User: A phenylalanine sits between two glycines in a loop of this target, a cupin domain-containing protein from Pseudomonadota. How does a 66-residue minibinder meet it?

Target sequence: MLVYECPAGFGPVRHLHRDDDEILLMERGTIAVWTPLECRTAGPGDVVMLPKGVPHAWRSYGDERVRFQVIVTPGEFEPFFERIVERNLTLADQAELVTVASEAGMDIIGPALNDEEVAAIRAGGRV

Starting binder: QYPAAALVAGATPSQLDPDKVYRLVRGEADIDGRRRRYYPLVPVEEIDRFDFDEYRAQGAPIIILQ

Advisor: That is target F10, and binder A11 and P61 lie against it. Nearby, the binder's first helix rests on hydrophobic side chains, its first two strands cover the target helix bearing E78, F81, E82 and V85, and its third strand pairs with target V3 and E5. All structures and binding effects here are computational predictions, with no experimental measurements behind them.

User: Binder A4 touches target L97 and V98, and binder I63 touches target L2, Y4 and F81. Is the A4L/I63F variant a stronger binder than the starting design?

Advisor: No, it is predicted to be equivalent. L4 also reaches target I108, but F63 loses target L2, and binder Y2 gives up much of its packing. The gains and losses may cancel. The starting design remains the incumbent, the best so far, on which each variant is built.

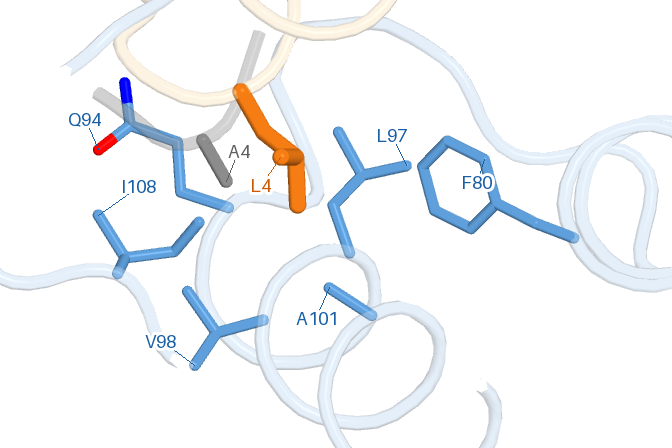
A4L among target L97, V98 and I108, with the old side chain gray, the new one orange and target residues blue. Here and below, any dashes link polar atoms that lie close in one sampled model; the discussion ignores those that don't recur across predictions.

User: Binder I62 packs against target E5 and shares a backbone hydrogen bond with it. Is I62M likely to make the binder stickier?

Advisor: No, predicted binding is unchanged. Methionine loses the packing but keeps the backbone bond, which is probably what matters here.

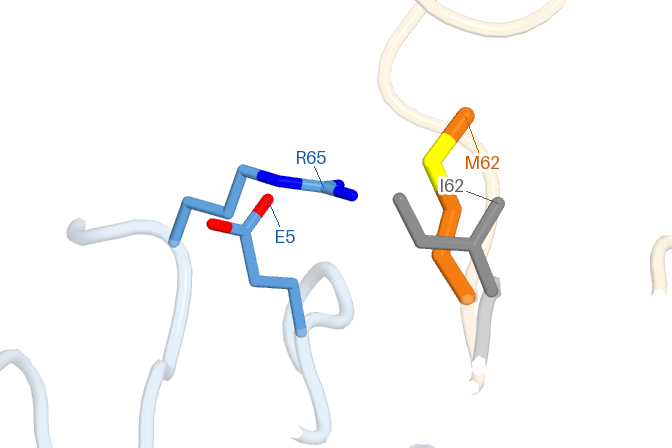
I62M beside target E5 and R65.

User: Binder P3 grazes target V13 and Q94, and the backbone of binder A60 hydrogen-bonds to target R65. How does P3D/A60W change affinity?

Advisor: It raises predicted affinity, and this variant becomes the incumbent. D3 hydrogen-bonds to target Q94, while W60 keeps the backbone bond and lays its ring against target F10. Either the polar bond or the aromatic packing could be responsible.

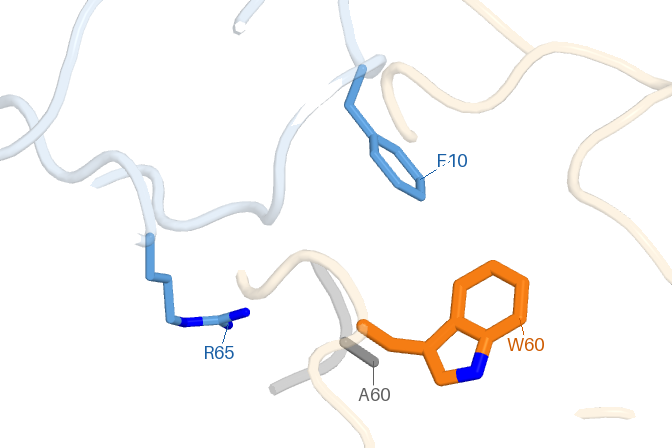
A60W beside target F10 and R65.

User: Binder A6 rests on target P12, and binder G10 shares a backbone bond with target G11. Does A6N/G10A bind less well than the incumbent?

Advisor: No, just as well in the predictions. N6 hydrogen-bonds to the backbone of target G11 and V13, and A10 adds packing on G11. The new bonds may only repay the cost of stripping water from those groups. The incumbent stays.

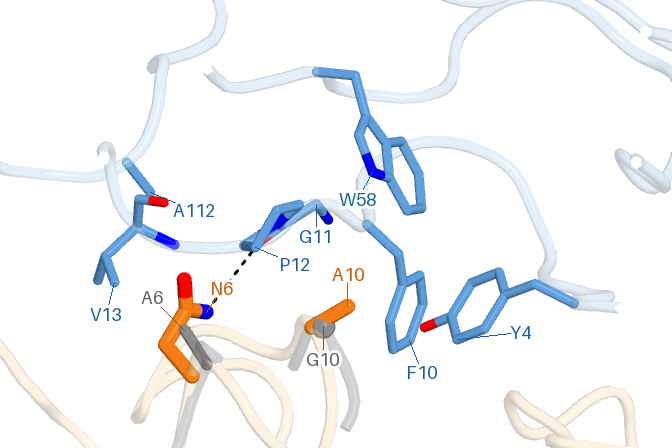
A6N and G10A beside target F10, G11, P12 and V13.

User: Binder Y2 lies across target I108 through P111, and binder V8 touches target I84 and L91. Would Y2E/V8L be a gain or a loss?

Advisor: A predicted loss, so it is dropped. E2 leaves that patch and only brushes target Q94, while L8 contacts target F80, I84 and L97. A small charged group is plausibly a poor substitute for a ring on this largely nonpolar surface, though the leucine may share the blame.

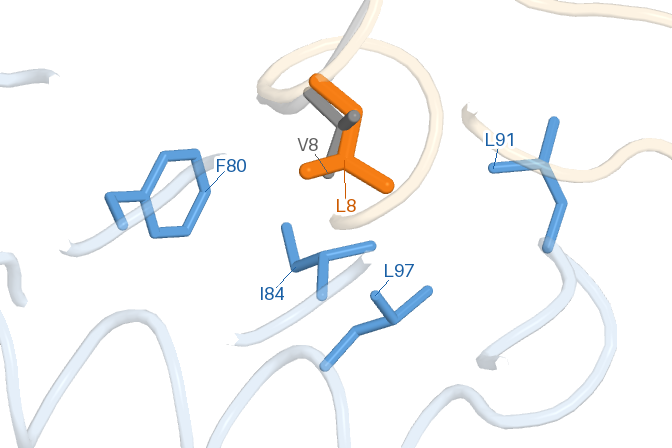
V8L among target F80, I84, L91 and L97.

User: Binder R26 forms a salt bridge with target E82 and leans on target V85. Is R26Y a stronger binder?

Advisor: No, the prediction is equivalent. Tyrosine only skims V85, and binder R37 and Y39 also lose hold of E82. These contacts do not explain why nothing is lost overall.

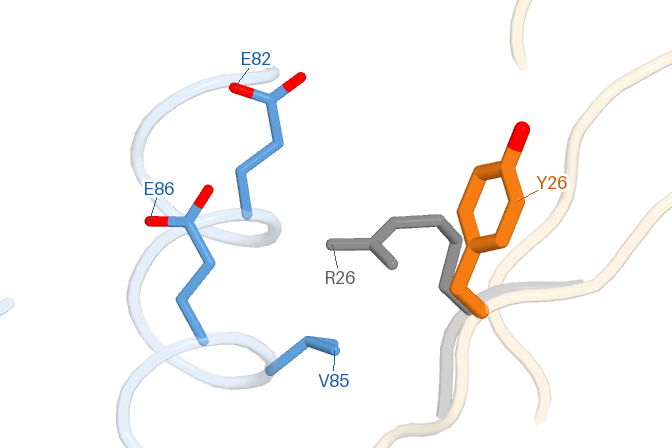
R26Y near target E82, V85 and E86.

User: Binder R37 makes salt bridges to target E78 and E82. Is R37Y likely to be stickier?

Advisor: No, it is expected to be unchanged, although Y37 has no lasting target contact. Salt bridges often contribute little when water competes for the charges, which may apply here. Neither tyrosine is kept.

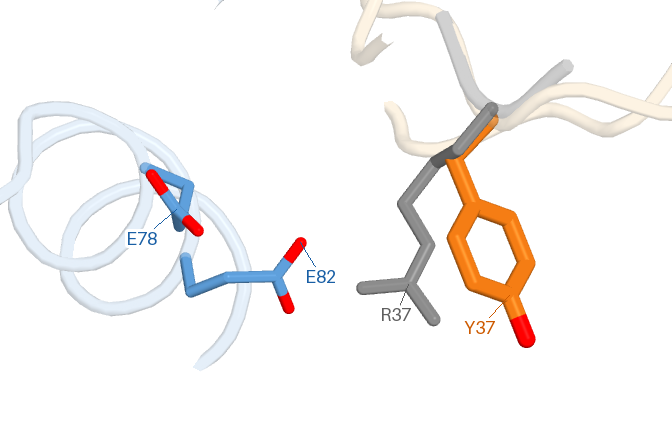
R37Y near target E78 and E82.

User: Binder L65 packs against target E78. How does L65S change affinity?

Advisor: Predicted affinity rises, making this the incumbent. Serine hydrogen-bonds to E78, and binder Y39 gains a hydrogen bond and packing there too, although binder R37 loses its bridge to target E82. A small hydroxyl probably suits the carboxylate better than a greasy leucine, and may leave room for the tyrosine.

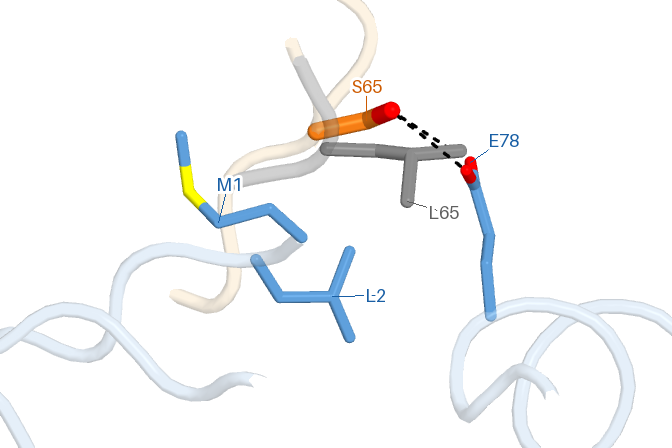
L65S near target M1, L2 and E78.

User: Binder T12 grazes target R59 and A112, binder S14 has no stable contact, and binder I62 pairs with target E5. Does T12S/S14A/I62V bind less well?

Advisor: No, just as well by prediction, and the incumbent stands. Neither S12 nor A14 settles against the target, and V62 keeps the backbone bond. These side chains seem peripheral.

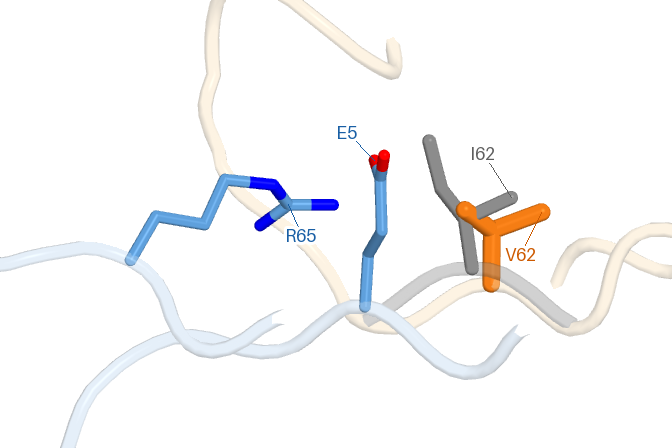
I62V beside target E5 and R65.

User: Would I62V alone, at that backbone pairing with target E5, be a gain or a loss?

Advisor: Neither one, in the predictions. The pairing survives, binder Q66 gains a backbone bond to target M1, and binder I64 loses packing on target V3. Valine, like isoleucine, suits a strand, which may explain the tolerance.

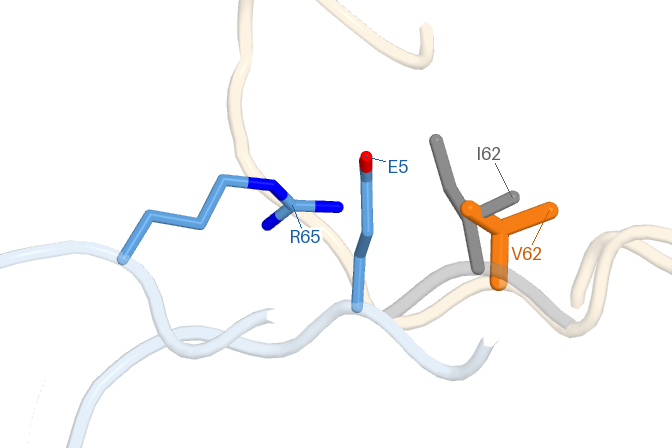
I62V with target E5 and R65.

User: Binder D3 hydrogen-bonds to target Q94. Is D3L a stronger binder than the incumbent?

Advisor: No, it is predicted to be weaker, so D3 stays. Leucine gives up the bond and packs on target V13 and I108, while binder Y2 loses target I108, I109 and G110. It may be competing with the tyrosine, and its packing apparently does not make up for the lost polar bond.

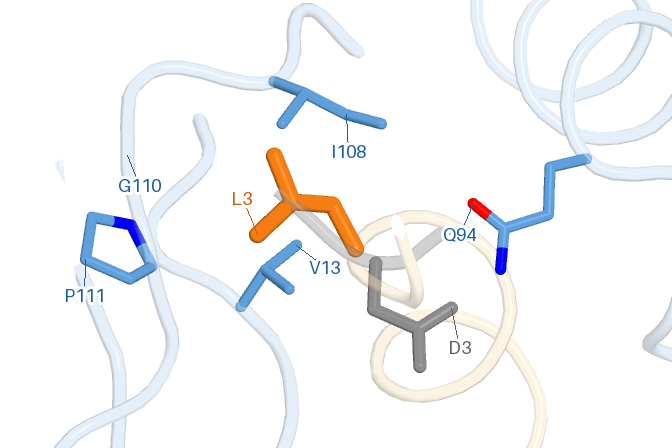
D3L among target V13, Q94, I108, G110 and P111.

User: Binder V25 only brushes target V85, and I62 makes its backbone bond to target E5. Is V25I/I62V likely to be stickier?

Advisor: No, predicted binding is unchanged. I25 remains marginal and V62 still pairs. Binder S65 loses its bond to target E78 at no evident cost, so that bond alone may not explain the benefit of serine.

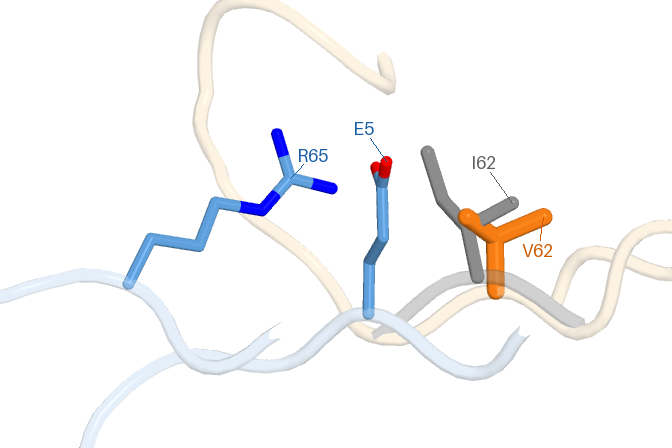
I62V next to target E5 and R65.

User: Binder L16 makes glancing contact with target L91. How does L16K change affinity?

Advisor: It leaves predicted affinity about the same. Lysine skims target F10 and L91, and binder Q15 loses its packing on F10. The position probably lies far enough toward the rim to tolerate a charge.

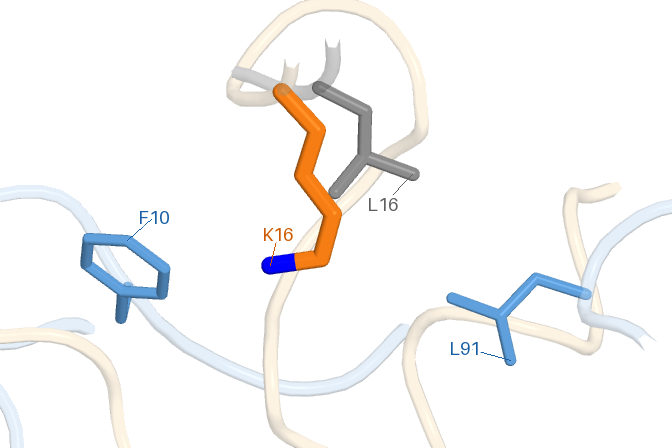
L16K near target F10 and L91.

User: The incumbent still has T12 grazing target R59 and A112, and I62 paired with target E5. Does T12S/I62V bind less well?

Advisor: No, it is modelled as binding just as well. S12 makes no persistent contact and V62 preserves the pairing, so trimming these side chains seems to matter little. The incumbent is unchanged.

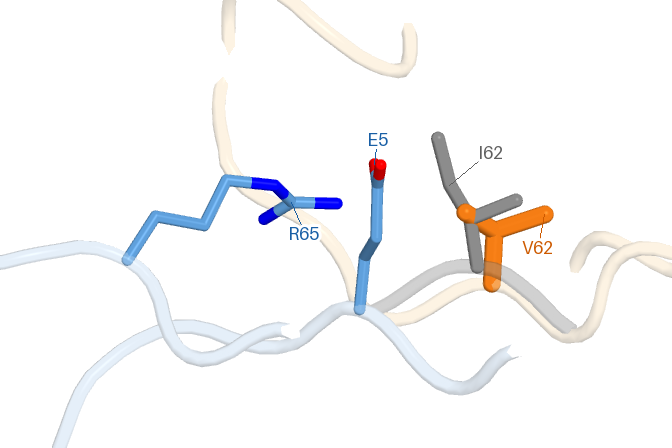
I62V alongside target E5 and R65.

User: Binder P40 has no stable target contact. With T12 and I62 starting from the same contacts as before, would T12S/P40I/I62V be a gain or a loss?

Advisor: A predicted gain, and it becomes the incumbent. S12 grazes target G11 and R59, V62 still pairs, and I40 stays off the target. Elsewhere, binder A4 packs on target V98 and binder R37 regains its bridge to target E82. Since T12S/I62V was neutral, P40I makes the difference in this background. Replacing proline may steady the strand carrying binder Y39 and L41, but direct contacts do not explain it.

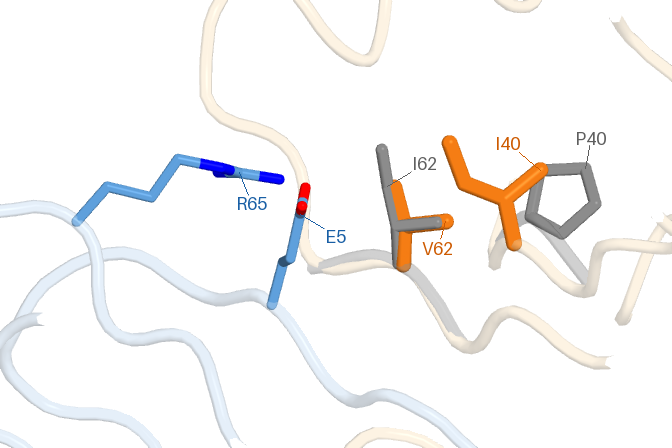
I62V and P40I, with target E5 and R65.

User: Binder D3 bonds to target Q94, and V62 pairs with target E5. Binder Y39 hydrogen-bonds to target E78 and E82 and packs on both, as well as F81 and V85. Is D3E/Y39E/V62A a stronger binder?

Advisor: No, it is predicted to be far weaker and is dropped. E3 loses the Q94 bond, E39 has no lasting contact, and A62 keeps its pairing. Y39E is the leading suspect, since it removes a well-packed ring and puts negative charge near target glutamates, but the substitutions are not separated.

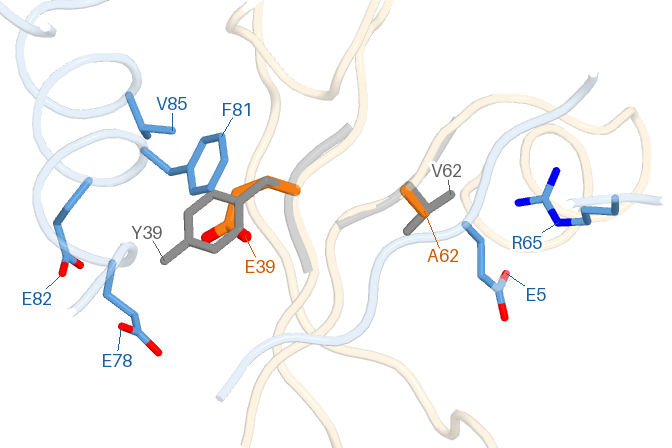
Y39E and V62A, with target E5, E78, F81, E82 and V85.

User: Binder D32 forms a salt bridge with target R67, and binder R37 with target E78 and E82. Is D32S/R37F likely to be stickier?

Advisor: No, likely unchanged according to the predictions. S32 only brushes R67, and F37 has no firm contact. As with R37Y, these bridges seem dispensable. The incumbent stands.

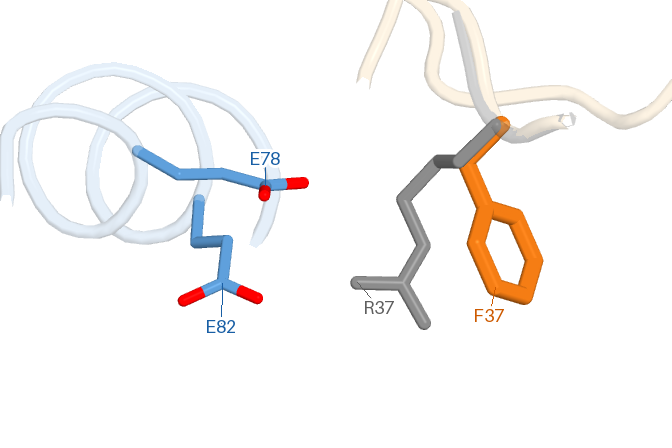
R37F near target E78 and E82.

User: Binder A11 touches target F10, and binder P61 sits against target C6, P7 and F10. How does A11I/P61G change affinity?

Advisor: Predicted affinity holds level, so neither is adopted. I11 keeps contact with F10 and adds a backbone bond to target G11, while G61 makes only faint contacts. One may offset the other, or both may matter little.

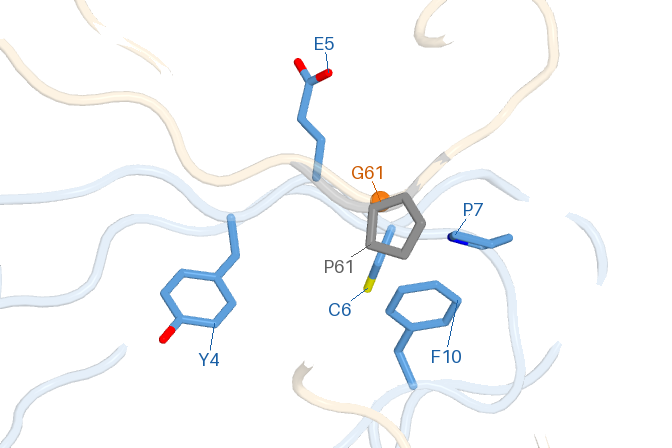
P61G beside target C6, P7 and F10.

User: Binder A11 touches target F10, binder L24 packs on target F81, I84 and V85, and binder R36 sits near the like charge of target R67. Does A11I/L24M/R36K bind less well?

Advisor: No, just as well in the predictions. I11 and M24 keep the same partners, and K36 has no sustained contact. Methionine seems an adequate hydrophobic stand-in, and easing the charge repulsion brings no visible benefit. The incumbent stays.

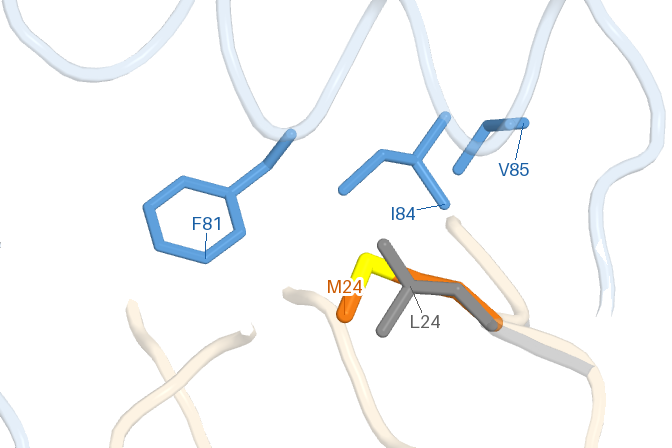
L24M against target F81, I84 and V85.

User: Which design is best overall?

Advisor: The one carrying P3D/T12S/P40I/A60W/I62V/L65S. It is predicted to bind far better than the start, with a confidently modelled interface.

Final binder: QYDAAALVAGASPSQLDPDKVYRLVRGEADIDGRRRRYYILVPVEEIDRFDFDEYRAQGWPVIISQ

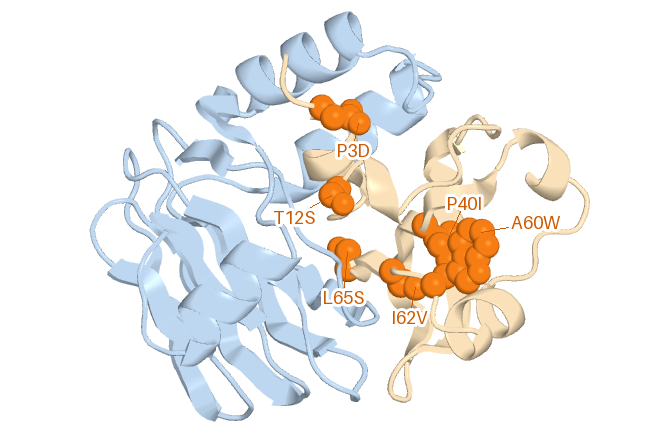
The final complex, with the target pale blue, the binder pale orange and side chains that differ from the start as orange spheres.

User: What does this target want from a binder?

Advisor: The predictions favor a hydrophobic core with well-placed polar partners. Binder A4, L7 and V8 cover target F80, I84, L91, L97, V98 and I108, and binder L24 meets target F81, I84 and V85. Tyrosines at binder positions 2 and 39 appear to be anchors, one on target I108 through P111 and the other on the helix from E78 to V85, though neither was changed alone.

They also favor aspartate at binder position 3, facing target Q94, and serine at 65, facing target E78. Isoleucine is preferred to proline at 40, apparently indirectly. Tryptophan at 60 is less certain, since it arrived with D3 and its packing on target F10 does not persist in the final model. The strand pairing with target V3 and E5 holds throughout and accepts several side chains at binder position 62.

The predictions argue against leucine at binder positions 3 and 65 and, more tentatively, against glutamate in place of either anchoring tyrosine. They give little reason to pursue the salt bridges at binder positions 26, 32 and 37, or to add bulk merely to make more contacts.